Biochemist: The target is a bacterial relaxase/mobilization nuclease domain protein, possibly just one domain of it. The site is a mostly helical surface, rich in acidic side chains, and our binder is a nanobody.

The target sequence is MILTALPFLPFLEQNAHRAAEQTATVPEYPRNIRERLQGKKAVQTTPEKDGIQRMVDRAAKRAEGKGAGYDCWAAVHNLKQMAATVAAYGQYGYSPEELDAALVSANADLQDSTAKLKALDAAIREKKELQTQVLAYAKTKPARDGLKAQKTEKARSAYRERHESDFIIADAATRYFRAHGVSKLPSHKALQAEIERLTAEKNAHYNEYREKKARVKELHTVKSNLSQILQGEKDREKKHEHER

The starting nanobody is QVQLVESGGGVVQPGRSLRLSCAASGSTSGILRMGWYRQAPGKQRELVASIGTSSGYTNYADSVKGRFTISRDNSKNTMYLQMNSLKPEDTAVYYCYADARPSGSRYLLLGRLYWGQGTQVTVSS

A model of the two together, with the target as the first chain:
Amino acid sequence: MILTALPFLPFLEQNAHRAAEQTATVPEYPRNIRERLQGKKAVQTTPEKDGIQRMVDRAAKRAEGKGAGYDCWAAVHNLKQMAATVAAYGQYGYSPEELDAALVSANADLQDSTAKLKALDAAIREKKELQTQVLAYAKTKPARDGLKAQKTEKARSAYRERHESDFIIADAATRYFRAHGVSKLPSHKALQAEIERLTAEKNAHYNEYREKKARVKELHTVKSNLSQILQGEKDREKKHEHER
Amino acid sequence: QVQLVESGGGVVQPGRSLRLSCAASGSTSGILRMGWYRQAPGKQRELVASIGTSSGYTNYADSVKGRFTISRDNSKNTMYLQMNSLKPEDTAVYYCYADARPSGSRYLLLGRLYWGQGTQVTVSS
């Protein structure tokens, strides 16, 4: 039997509530400015569209020279992200110990999907390159046939000079076929059908890849935010012990 | 809801083989990955192997590469761990797990790890 993180959830909700109270003690910032920043941000960066964002280390940003306006924004931002993190974690069945295992699993799935998409892209690119060479070679057939019709080596040399561009193309295509082990040229139609099939397969897997990538990102963000939430609680508990 | 039932553990001599099985039942369409963790006495659980349910791609701990093989029977929703050339350090409780996304979730990260009850593998002379 595996225990879930459900007993841990009320603790995290309490920490989010305490952080909100602590953020509420931030010096009053002109409401007009806050509303402008939030309004523009909310239109462009709603939590449901952008997902959970990383919380800001406010002390580190102050040490970097960020001013009170930034700190006020960061306080509100961290409140929103803490609430979102706790809500998302409350919907998980992962215990804290299981979060690392969940990340390992999610990363393995992303690697699998990435490798599959990369292989499909490489296959499509290879078929398109071959298709280009087959088409280019096919266009040189009148010149190649014309060369065969020449009766002397002198006439063939002159013919090659007059049609130099065609033979450069034909020779390049022949080198390509040799380098890639192409002994029998596939038809343009067969190549186009294969390219279309591979492209459809890639498109069918793309949404799956996007979901796996988003899952890895969100699990990392949740882990990072939870670490900050728990560290902040430790710091507040240590302060209360010293003040008593 | 996913239920996992393990079998195949036991006591064997070093160098011998065992095959673990894990049958999944319930809402199995949401399972993204299945695998095995193990836990020796006094140690934390460690990943042994995992396999993607759609991709079939496998992942192994370095300590078991070349000796263990994970596989899945698509028709039975059953996962296997073939353990060859067993060593005393392979002694542990082996747990099957499944990483599953709940049906109907709009959040991509909403998931749950399901664990089997564990099966003891003991390698000793």
């Amino acid at each position: 039997m595996i225990l879930t993180a459900l007993p841990f959830l009320p603790f995290l909700e309490q920490n989010a509530h305490r952080a909100a109270e602590q953020t509420a003690t931030v010096p009053e910032y002109p409401r007009n400015i806050r509303e402008r920043l939030q309004g523009k941000k909310a239109v462009q960066t709603t939590p449901e569209k952008d997902g959970i964002q990383r919380m800001v280390d406010r002390a580190a940003k102050r040490a970097e020279g960020k001013g009170a306006g930034y700190d006020c924004w960061a306080a509100v931002h961290n409140l929103k992200q803490m609430a979102a993190t706790v809500a998302a974690y409350g919907q998980y069945g992962y215990s804290p110990e299981e979060l690392d295992a969940a990340l390992v699993s999610a990363n393995a799935d992303l690697q699998d999907s990435t490798a599959k998409l990369k292989a499909l892209d490489a296959a499509i690119r290879e078929k398109k390159e071959l298709q280009t060479q087959v088409l280019a070679y096919a266009k040189t057939k009148p010149a190649r046939d014309g060369l065969k019709a020449q009766k002397t080596e002198k006439a063939r040399s002159a013919y090659r000079e007059r049609h130099e561009s065609d033979f450069i193309i034909a020779d390049a295509a022949t080198r390509y076929f040799r380098a890639h082990g192409v002994s029998k040229l596939p038809s343009h139609k067969a190549l186009q059908a294969e390219i279309e099939r591979l492209t459809a397969e890639k498109n069918a897997h793309y949404n799956e890849y996007r979901e796996k990538k988003a899952r890895v990102k969100e699990l990392h963000t949740v882990k990072s935010n939870l670490s900050q939430i728990l560290q902040g609680e430790k710091d507040r508990e240590k302060k209360h012990e010293h003040e008593r | 809801q996913v239920q996992l039932v393990e079998s195949g553990g036991g006591v064997v001599q070093p160098g011998r083989s065992l095959r673990l099985s894990c049958a999944a039942s319930g809402s199995t369409s949401g399972i993204l990955r299945m695998g095995w963790y193990r836990q020796a006495p006094g140690k934390q659980r460690e990943l042994v192997a995992s396999i993607g349910t759609s991709s079939g791609y496998t992942n192994y701990a370095d300590s078991v590469k070349g000796r263990f093989t994970i596989s899945r029977d698509n028709s039975k929703n059953t996962m296997y761990l073939q353990m060859n050339s067993l060593k005393p350090e392979d002694t542990a409780v082996y747990y099957c797990y499944a990483d599953a996304r709940p049906s109907g979730s709009r959040y991509l990260l909403l998931g749950r790890l399901y664990w089997g009850q564990g099966t003891q593998v003991t390698v000793s002379s």

Structural biologist: Residues are numbered sequentially along each chain, not by an antibody scheme. Every structure and outcome here comes from computational prediction, with nothing measured. Each round is compared with the incumbent, the best design so far.

Biochemist: The first round combines Leu109→His, Gly111→Leu and Tyr114→Met in CDR3. What do the original residues touch?

Structural biologist: Leu109 rests against the target's Arg215 and Glu218, Gly111 grazes target residues 92 to 94, and Tyr114 has no consistent partner. Predicted binding is far weaker, and no reliable pose emerges. Leucine may crowd the space glycine leaves, but the three changes cannot be separated.

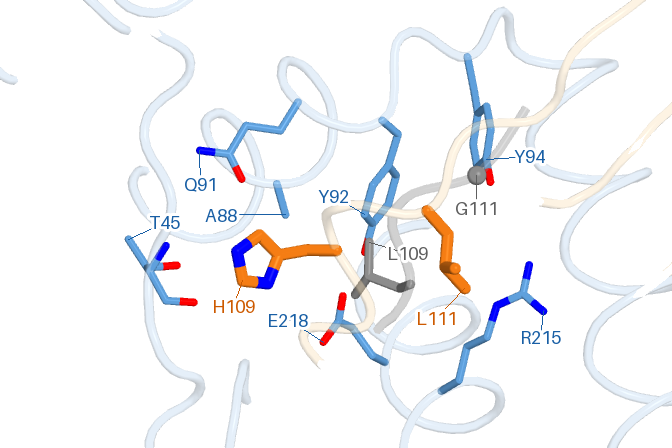
Leu109→His and Gly111→Leu near the target's Tyr92, Tyr94, Arg215 and Glu218, with old side chains gray, new ones orange and target residues blue. Only one of the repeated predictions is pictured each time, with dashes for its possible hydrogen bonds; the text counts only contacts that most of the models share.

Biochemist: What about Tyr97→Ser, at the base of CDR3?

Structural biologist: Tyr97 only brushes the target's Ser105. Predicted affinity falls sharply, and the nanobody has no dependable placement. So light a contact doesn't explain that; perhaps the ring supports the nanobody's own loop.

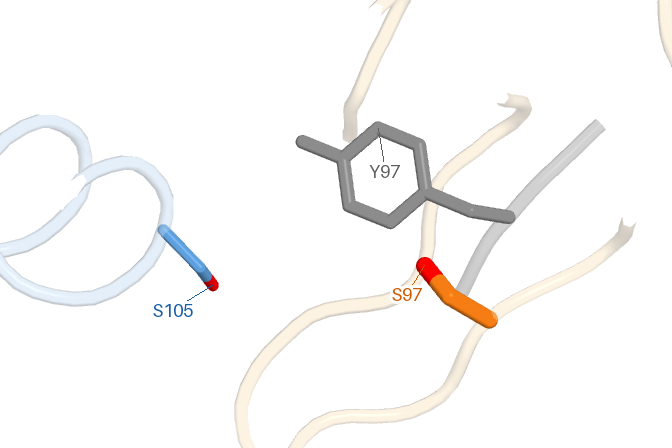
Tyr97→Ser beside the target's Ser105.

Biochemist: And Leu108→Ser in CDR3?

Structural biologist: Leu108 has no steady hold on the target. Predicted binding is essentially unchanged. The serine lies against the target's Arg215 and makes a backbone hydrogen bond to it, while the binder's Leu109 loses that partner. It looks like an even trade, and the starting design stays.

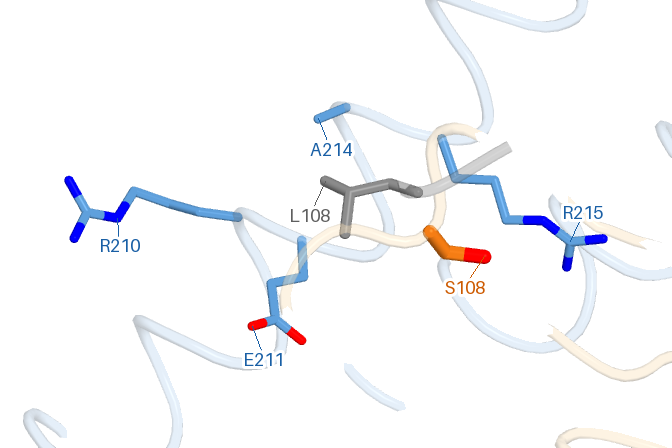
Leu108→Ser with the target's Glu211, Ala214 and Arg215.

Biochemist: Next come Ser54→Pro and Tyr57→Ile in CDR2, with Asp99→Phe in CDR3.

Structural biologist: Ser54 skims the target's Glu208, and Tyr57 leans on its Asp112. Asp99 hydrogen-bonds to the target's Tyr94 and Ser105 and forms a salt bridge with Arg215, though it sits near the like-charged Asp109. Together the changes make predicted binding much weaker, with no trustworthy pose. Phenylalanine cannot replace those polar bonds and proline restricts the backbone, so either could contribute, as could the isoleucine.

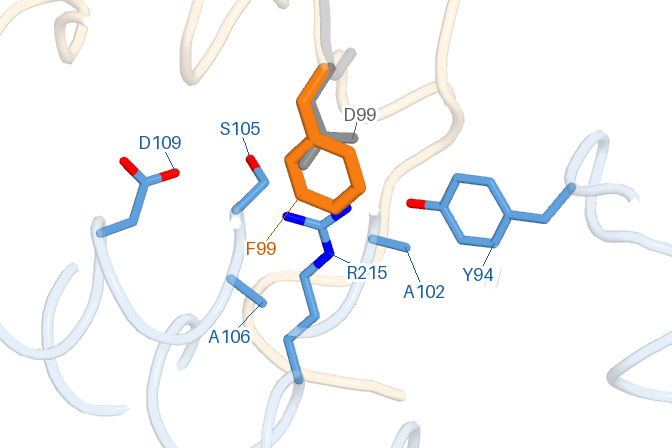
Asp99→Phe, overlaid on the earlier design's pose, near the target's Tyr94, Ser105, Asp109 and Arg215.

Biochemist: How does Leu108→Tyr compare?

Structural biologist: It replaces the same unengaged leucine, and predicted affinity holds about level. The ring settles against the target's Ala88, Gln91 and Tyr92, and the binder's Leu109 gains a backbone hydrogen bond to Glu218. But Leu109 leaves Arg215, and the binder's Arg33 loses its salt bridge to Asp112. Gains and losses apparently cancel, so the leucine stays.

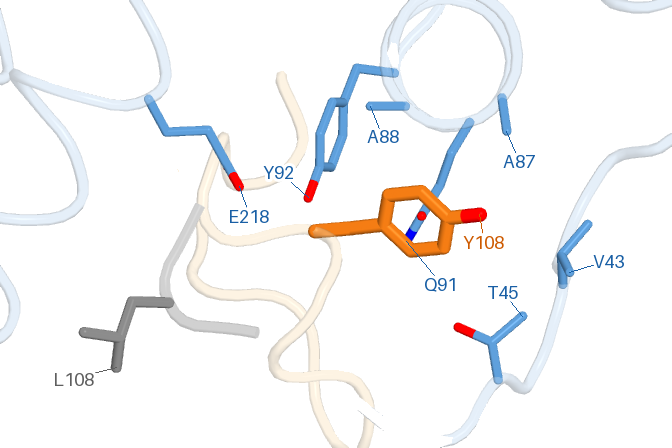
Leu108→Tyr near the target's Ala88, Gln91 and Tyr92, with the old binder overlaid on the new pose.

Biochemist: What happens with Asp99→Arg alone?

Structural biologist: This reverses the charge of the residue linking the target's Tyr94, Ser105 and Arg215. Predicted affinity drops steeply, and no convincing complex forms. Although the site is acidic overall, a long cation here would probably be crowded and repelled by Arg215.

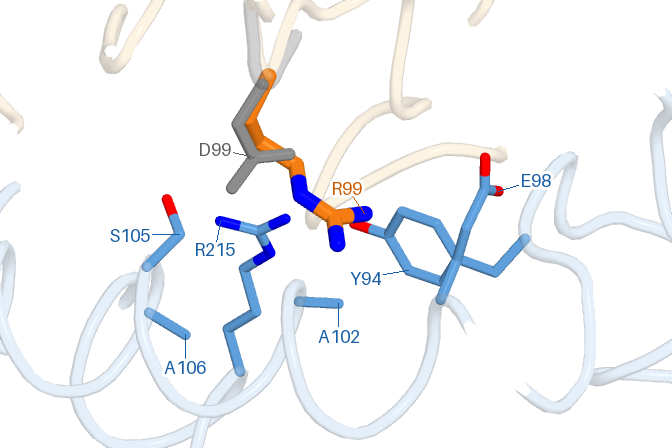
Asp99→Arg, overlaid on the earlier design's pose, among the target's Tyr94, Ser105 and Arg215.

Biochemist: And Tyr114→Trp, toward the end of CDR3?

Structural biologist: The tyrosine makes no lasting target contact. Predicted binding is much the same, and tryptophan finds no stable partner either. Elsewhere, the binder's Tyr37, Tyr57 and Leu110 pick up contacts with the target's Ala101, Gln111 and Arg215 respectively, without evident benefit. The incumbent stands.

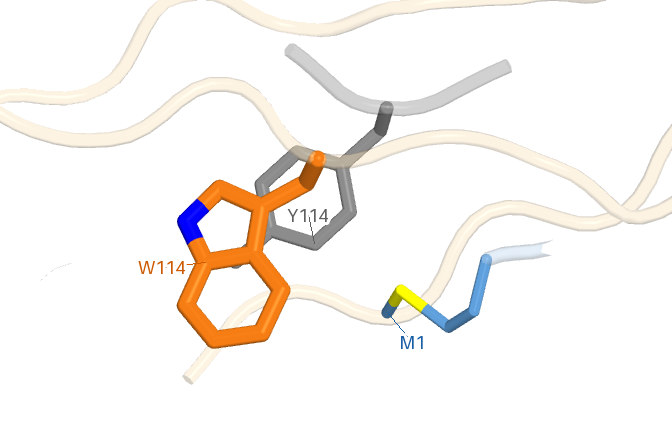
Tyr114→Trp shown with the target's Met1.

Biochemist: What does Leu109→Asp do?

Structural biologist: The leucine packs against the target's Arg215 and Glu218. With aspartate, predicted binding is weaker. The new residue has no steady contact, the pose shifts, and the binder's Leu110 meets the target's Leu219. A short carboxylate probably offers too little greasy surface and may be repelled by Glu218.

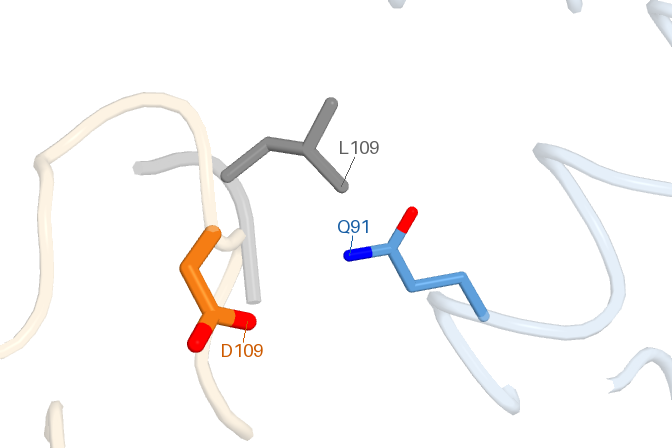
Leu109→Asp with the target's Gln91, the old binder overlaid on the new pose.

Biochemist: Now Leu113→Ile, also in CDR3.

Structural biologist: Leu113 sits on the target's Tyr94, Glu98 and Ala101. There is no appreciable change in predicted affinity. Isoleucine exchanges Tyr94 for Ala102, while the binder's Arg33 loses its bridge to Asp112 and its Trp115 loses a hydrogen bond to Glu98. Either aliphatic shape seems to fit, and the starting design is still the incumbent.

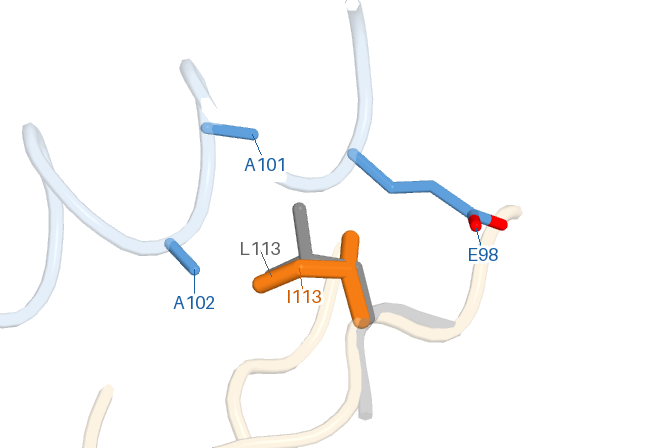
Leu113→Ile against the target's Glu98, Ala101 and Ala102, with the old binder overlaid on the new pose.

Biochemist: What about Tyr57→Gly in CDR2?

Structural biologist: That removes the ring lying on the target's Asp112. Predicted affinity rises, and this becomes the incumbent. Glycine scarcely reaches Asp112, so new contacts don't explain the gain. The ring may have been an awkward fit beside the carboxylate, or glycine may let the loop relax.

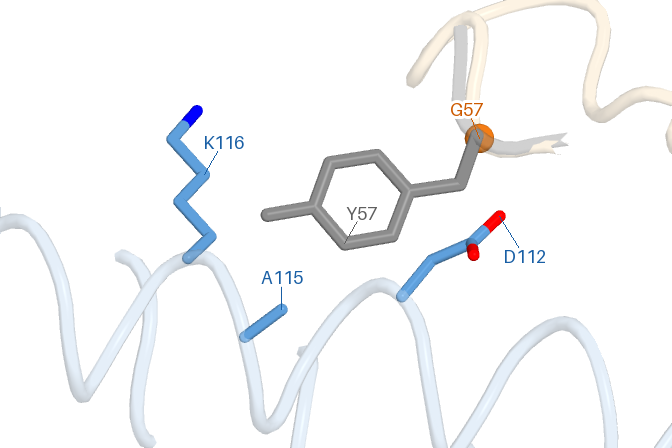
Tyr57→Gly near the target's Asp112, Ala115 and Lys116.

Biochemist: On that background, how does Leu109→Ile fare?

Structural biologist: Leu109 now contacts the target's Tyr92, Glu218 and Leu219. Predicted binding stays about where it is. Isoleucine rests on Arg215 and Glu218, and the binder's Tyr107 reaches the target's Ala88. Similar hydrophobic bulk seems to serve equally well, and leucine is retained.

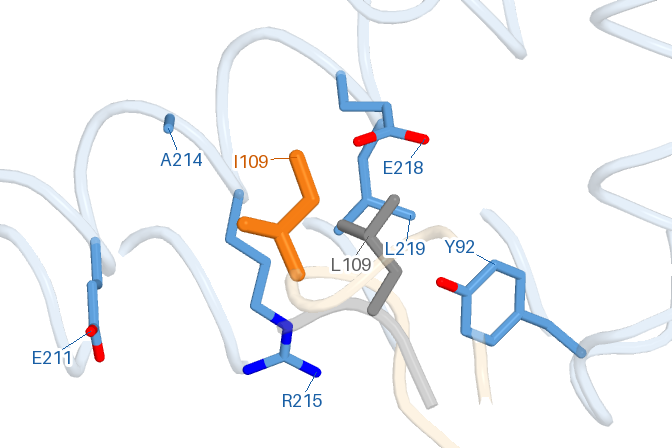
Leu109→Ile among the target's Tyr92, Arg215, Glu218 and Leu219.

Biochemist: Then Leu32→Met in CDR1, together with Asp99→His and Leu113→Ile?

Structural biologist: Leu32 lightly touches the target's Asp109 and Arg215. Asp99 still bonds to Tyr94, Ser105 and Arg215, and Leu113 lies on Tyr94, Glu98 and Ala101. Predicted binding is stronger, and all three changes carry forward.

Met32 packs against Arg215. His99 gives up the salt bridge but keeps a hydrogen bond to Ser105 and lies against Ala102, and Ile113 covers Glu98, Ala101 and Ala102. The binder's Leu109 and Leu110 gain backbone hydrogen bonds to the target's Arg215 and Tyr94 respectively. Histidine may suit this spot because it is polar without arginine's length or fixed charge. Still, no single change can take the credit, and isoleucine alone was neutral earlier.

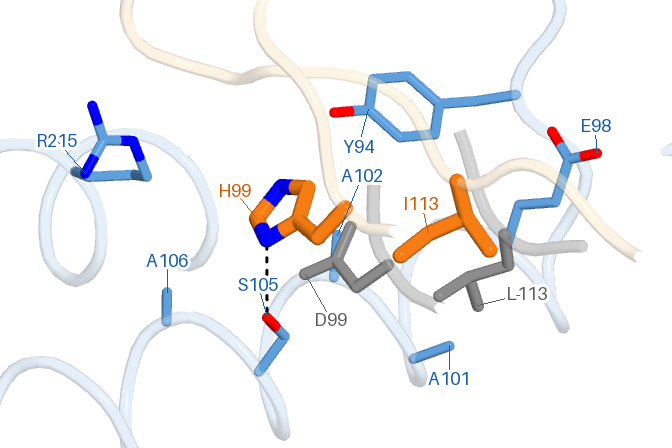
Asp99→His and Leu113→Ile with the target's Glu98, Ala101, Ala102, Ser105 and Arg215.

Biochemist: What of Leu109→Phe?

Structural biologist: In this incumbent, the leucine spans the target's Ala214, Arg215 and Glu218, with a backbone hydrogen bond to Arg215. The change leaves predicted affinity roughly level. Phenylalanine packs on Glu218 and bonds to it through the backbone, while the binder's Leu110 loses packing against the target's Tyr94 and Val222. The position seems to accept various hydrophobic shapes, and leucine remains.

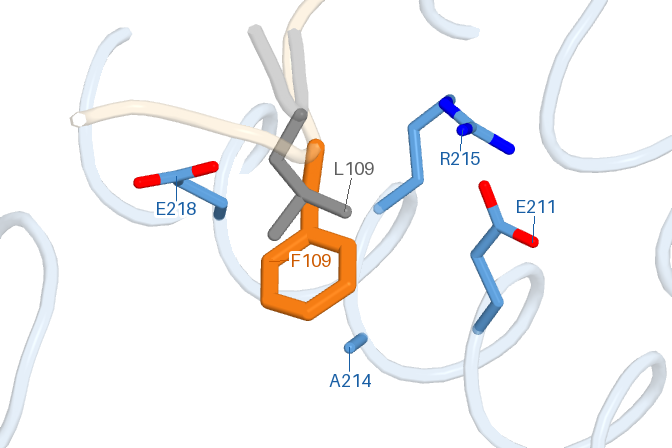
Leu109→Phe beside the target's Ala214, Arg215 and Glu218.

Biochemist: Take Arg33→Lys in CDR1, with Arg106→Lys and Gly111→Val in CDR3.

Structural biologist: Arg33 lies along the target's Ser105 and Ala108 and forms salt bridges with Asp109 and Asp112. Arg106 just grazes Gln91, and Gly111 makes a backbone hydrogen bond to Tyr94. Predicted binding is far weaker, without a credible pose. Lysine keeps the charge but lacks arginine's broad bonding head, and valine may obstruct the backbone's approach to Tyr94. Neither explanation is isolated here.

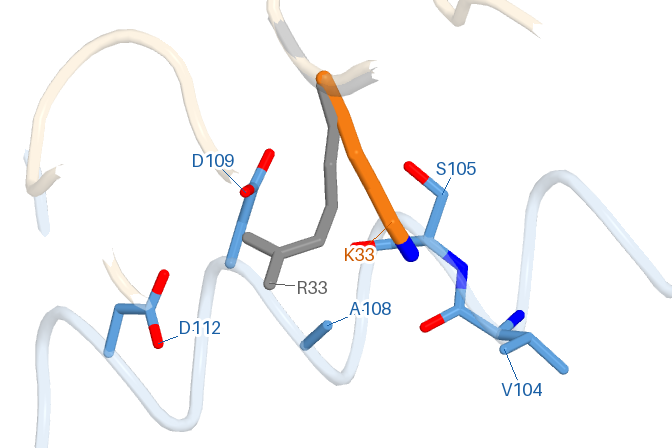
Arg33→Lys, overlaid on the earlier design's pose, facing the target's Ser105, Ala108, Asp109 and Asp112.

Biochemist: And Leu110→Ala in CDR3?

Structural biologist: Leu110 packs against the target's Tyr94, Glu218, Leu219 and Val222, with a backbone hydrogen bond to Tyr94. Up goes predicted affinity, giving a new incumbent. Alanine keeps that bond, adds a backbone bond to Glu218, and nestles against Tyr92 and Leu219. The binder's Leu108 gains contact with Gln91, and its Trp115 packs on and hydrogen-bonds to Glu98. Some contacts go, including those from the binder's Pro102 and Arg112 to Tyr92. The smaller side chain probably lets the loop's backbone sit closer.

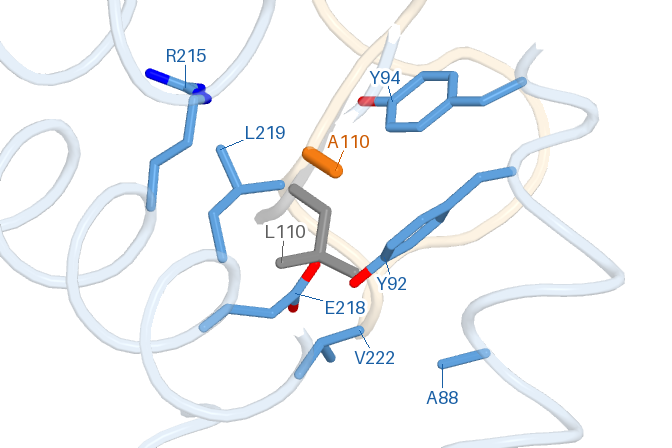
Leu110→Ala among the target's Tyr92, Tyr94, Glu218, Leu219 and Val222.

Biochemist: How about Arg33→Ser, Ser55→Tyr and Leu108→Lys, one in each CDR?

Structural biologist: Arg33 bridges the target's Asp109 and Asp112, Ser55 hydrogen-bonds to Asp112, and Leu108 now rests on Ala88, Gln91 and Tyr92. Predicted affinity falls, so the incumbent stays. Tyr55 reaches across the target's Asp112, Ser113 and Lys116 and hydrogen-bonds to His205 and Glu208. However, Ser33 and Lys108 hardly engage, and the binder's Leu109 and Ala110 lose their backbone bonds to Glu218. Losing the salt bridges is a plausible cause, though the changes are confounded.

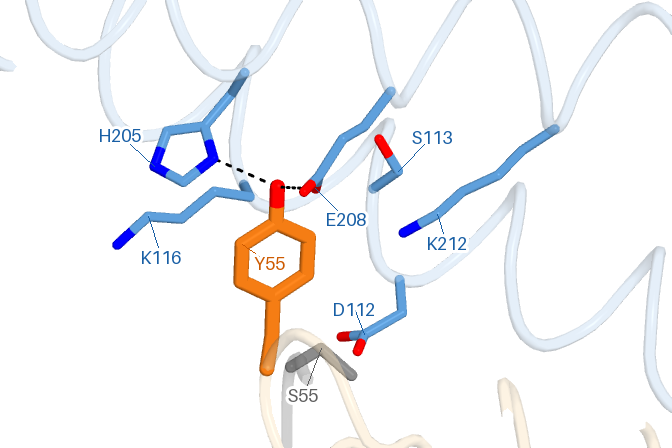
Ser55→Tyr with the target's Asp112, Ser113, Lys116, His205 and Glu208.

Biochemist: Which design comes out best overall?

Structural biologist: The one carrying Leu32→Met, Tyr57→Gly, Asp99→His, Leu110→Ala and Leu113→Ile. Its predicted binding is far stronger than the starting design's, and its interface is modelled with confidence.

Its sequence is QVQLVESGGGVVQPGRSLRLSCAASGSTSGIMRMGWYRQAPGKQRELVASIGTSSGGTNYADSVKGRFTISRDNSKNTMYLQMNSLKPEDTAVYYCYAHARPSGSRYLLAGRIYWGQGTQVTVSS

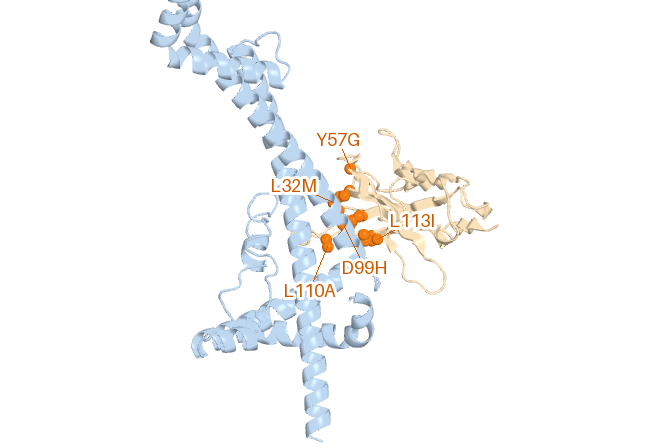
The whole final complex, with the target pale blue, the binder pale orange and side chains that differ from the start as orange spheres.

Biochemist: So what does this target want from a binder?

Structural biologist: The predictions favor polar partners for its acidic residues. The binder's Arg33 pairs with the target's Asp109 and Asp112, Arg45 with Glu97, and Arg101 with Glu211. Ser54, Ser55 and Trp115 hydrogen-bond to the target's Glu208, Asp112 and Glu98 respectively.

They also favor a close-fitting CDR3, with a hydrophobic residue at binder position 109, alanine at 110 and glycine at 111, whose backbones bond to the target's Arg215, Glu218 and Tyr94. Binder position 113 takes leucine or isoleucine, His99 works in company with Met32 and Ile113, and glycine beats tyrosine at 57.

In the binder, they argue against arginine at 99, aspartate at 109 and serine in place of Tyr97. Replacing Arg33 or enlarging Gly111 also looks risky, though that evidence comes only from combined changes.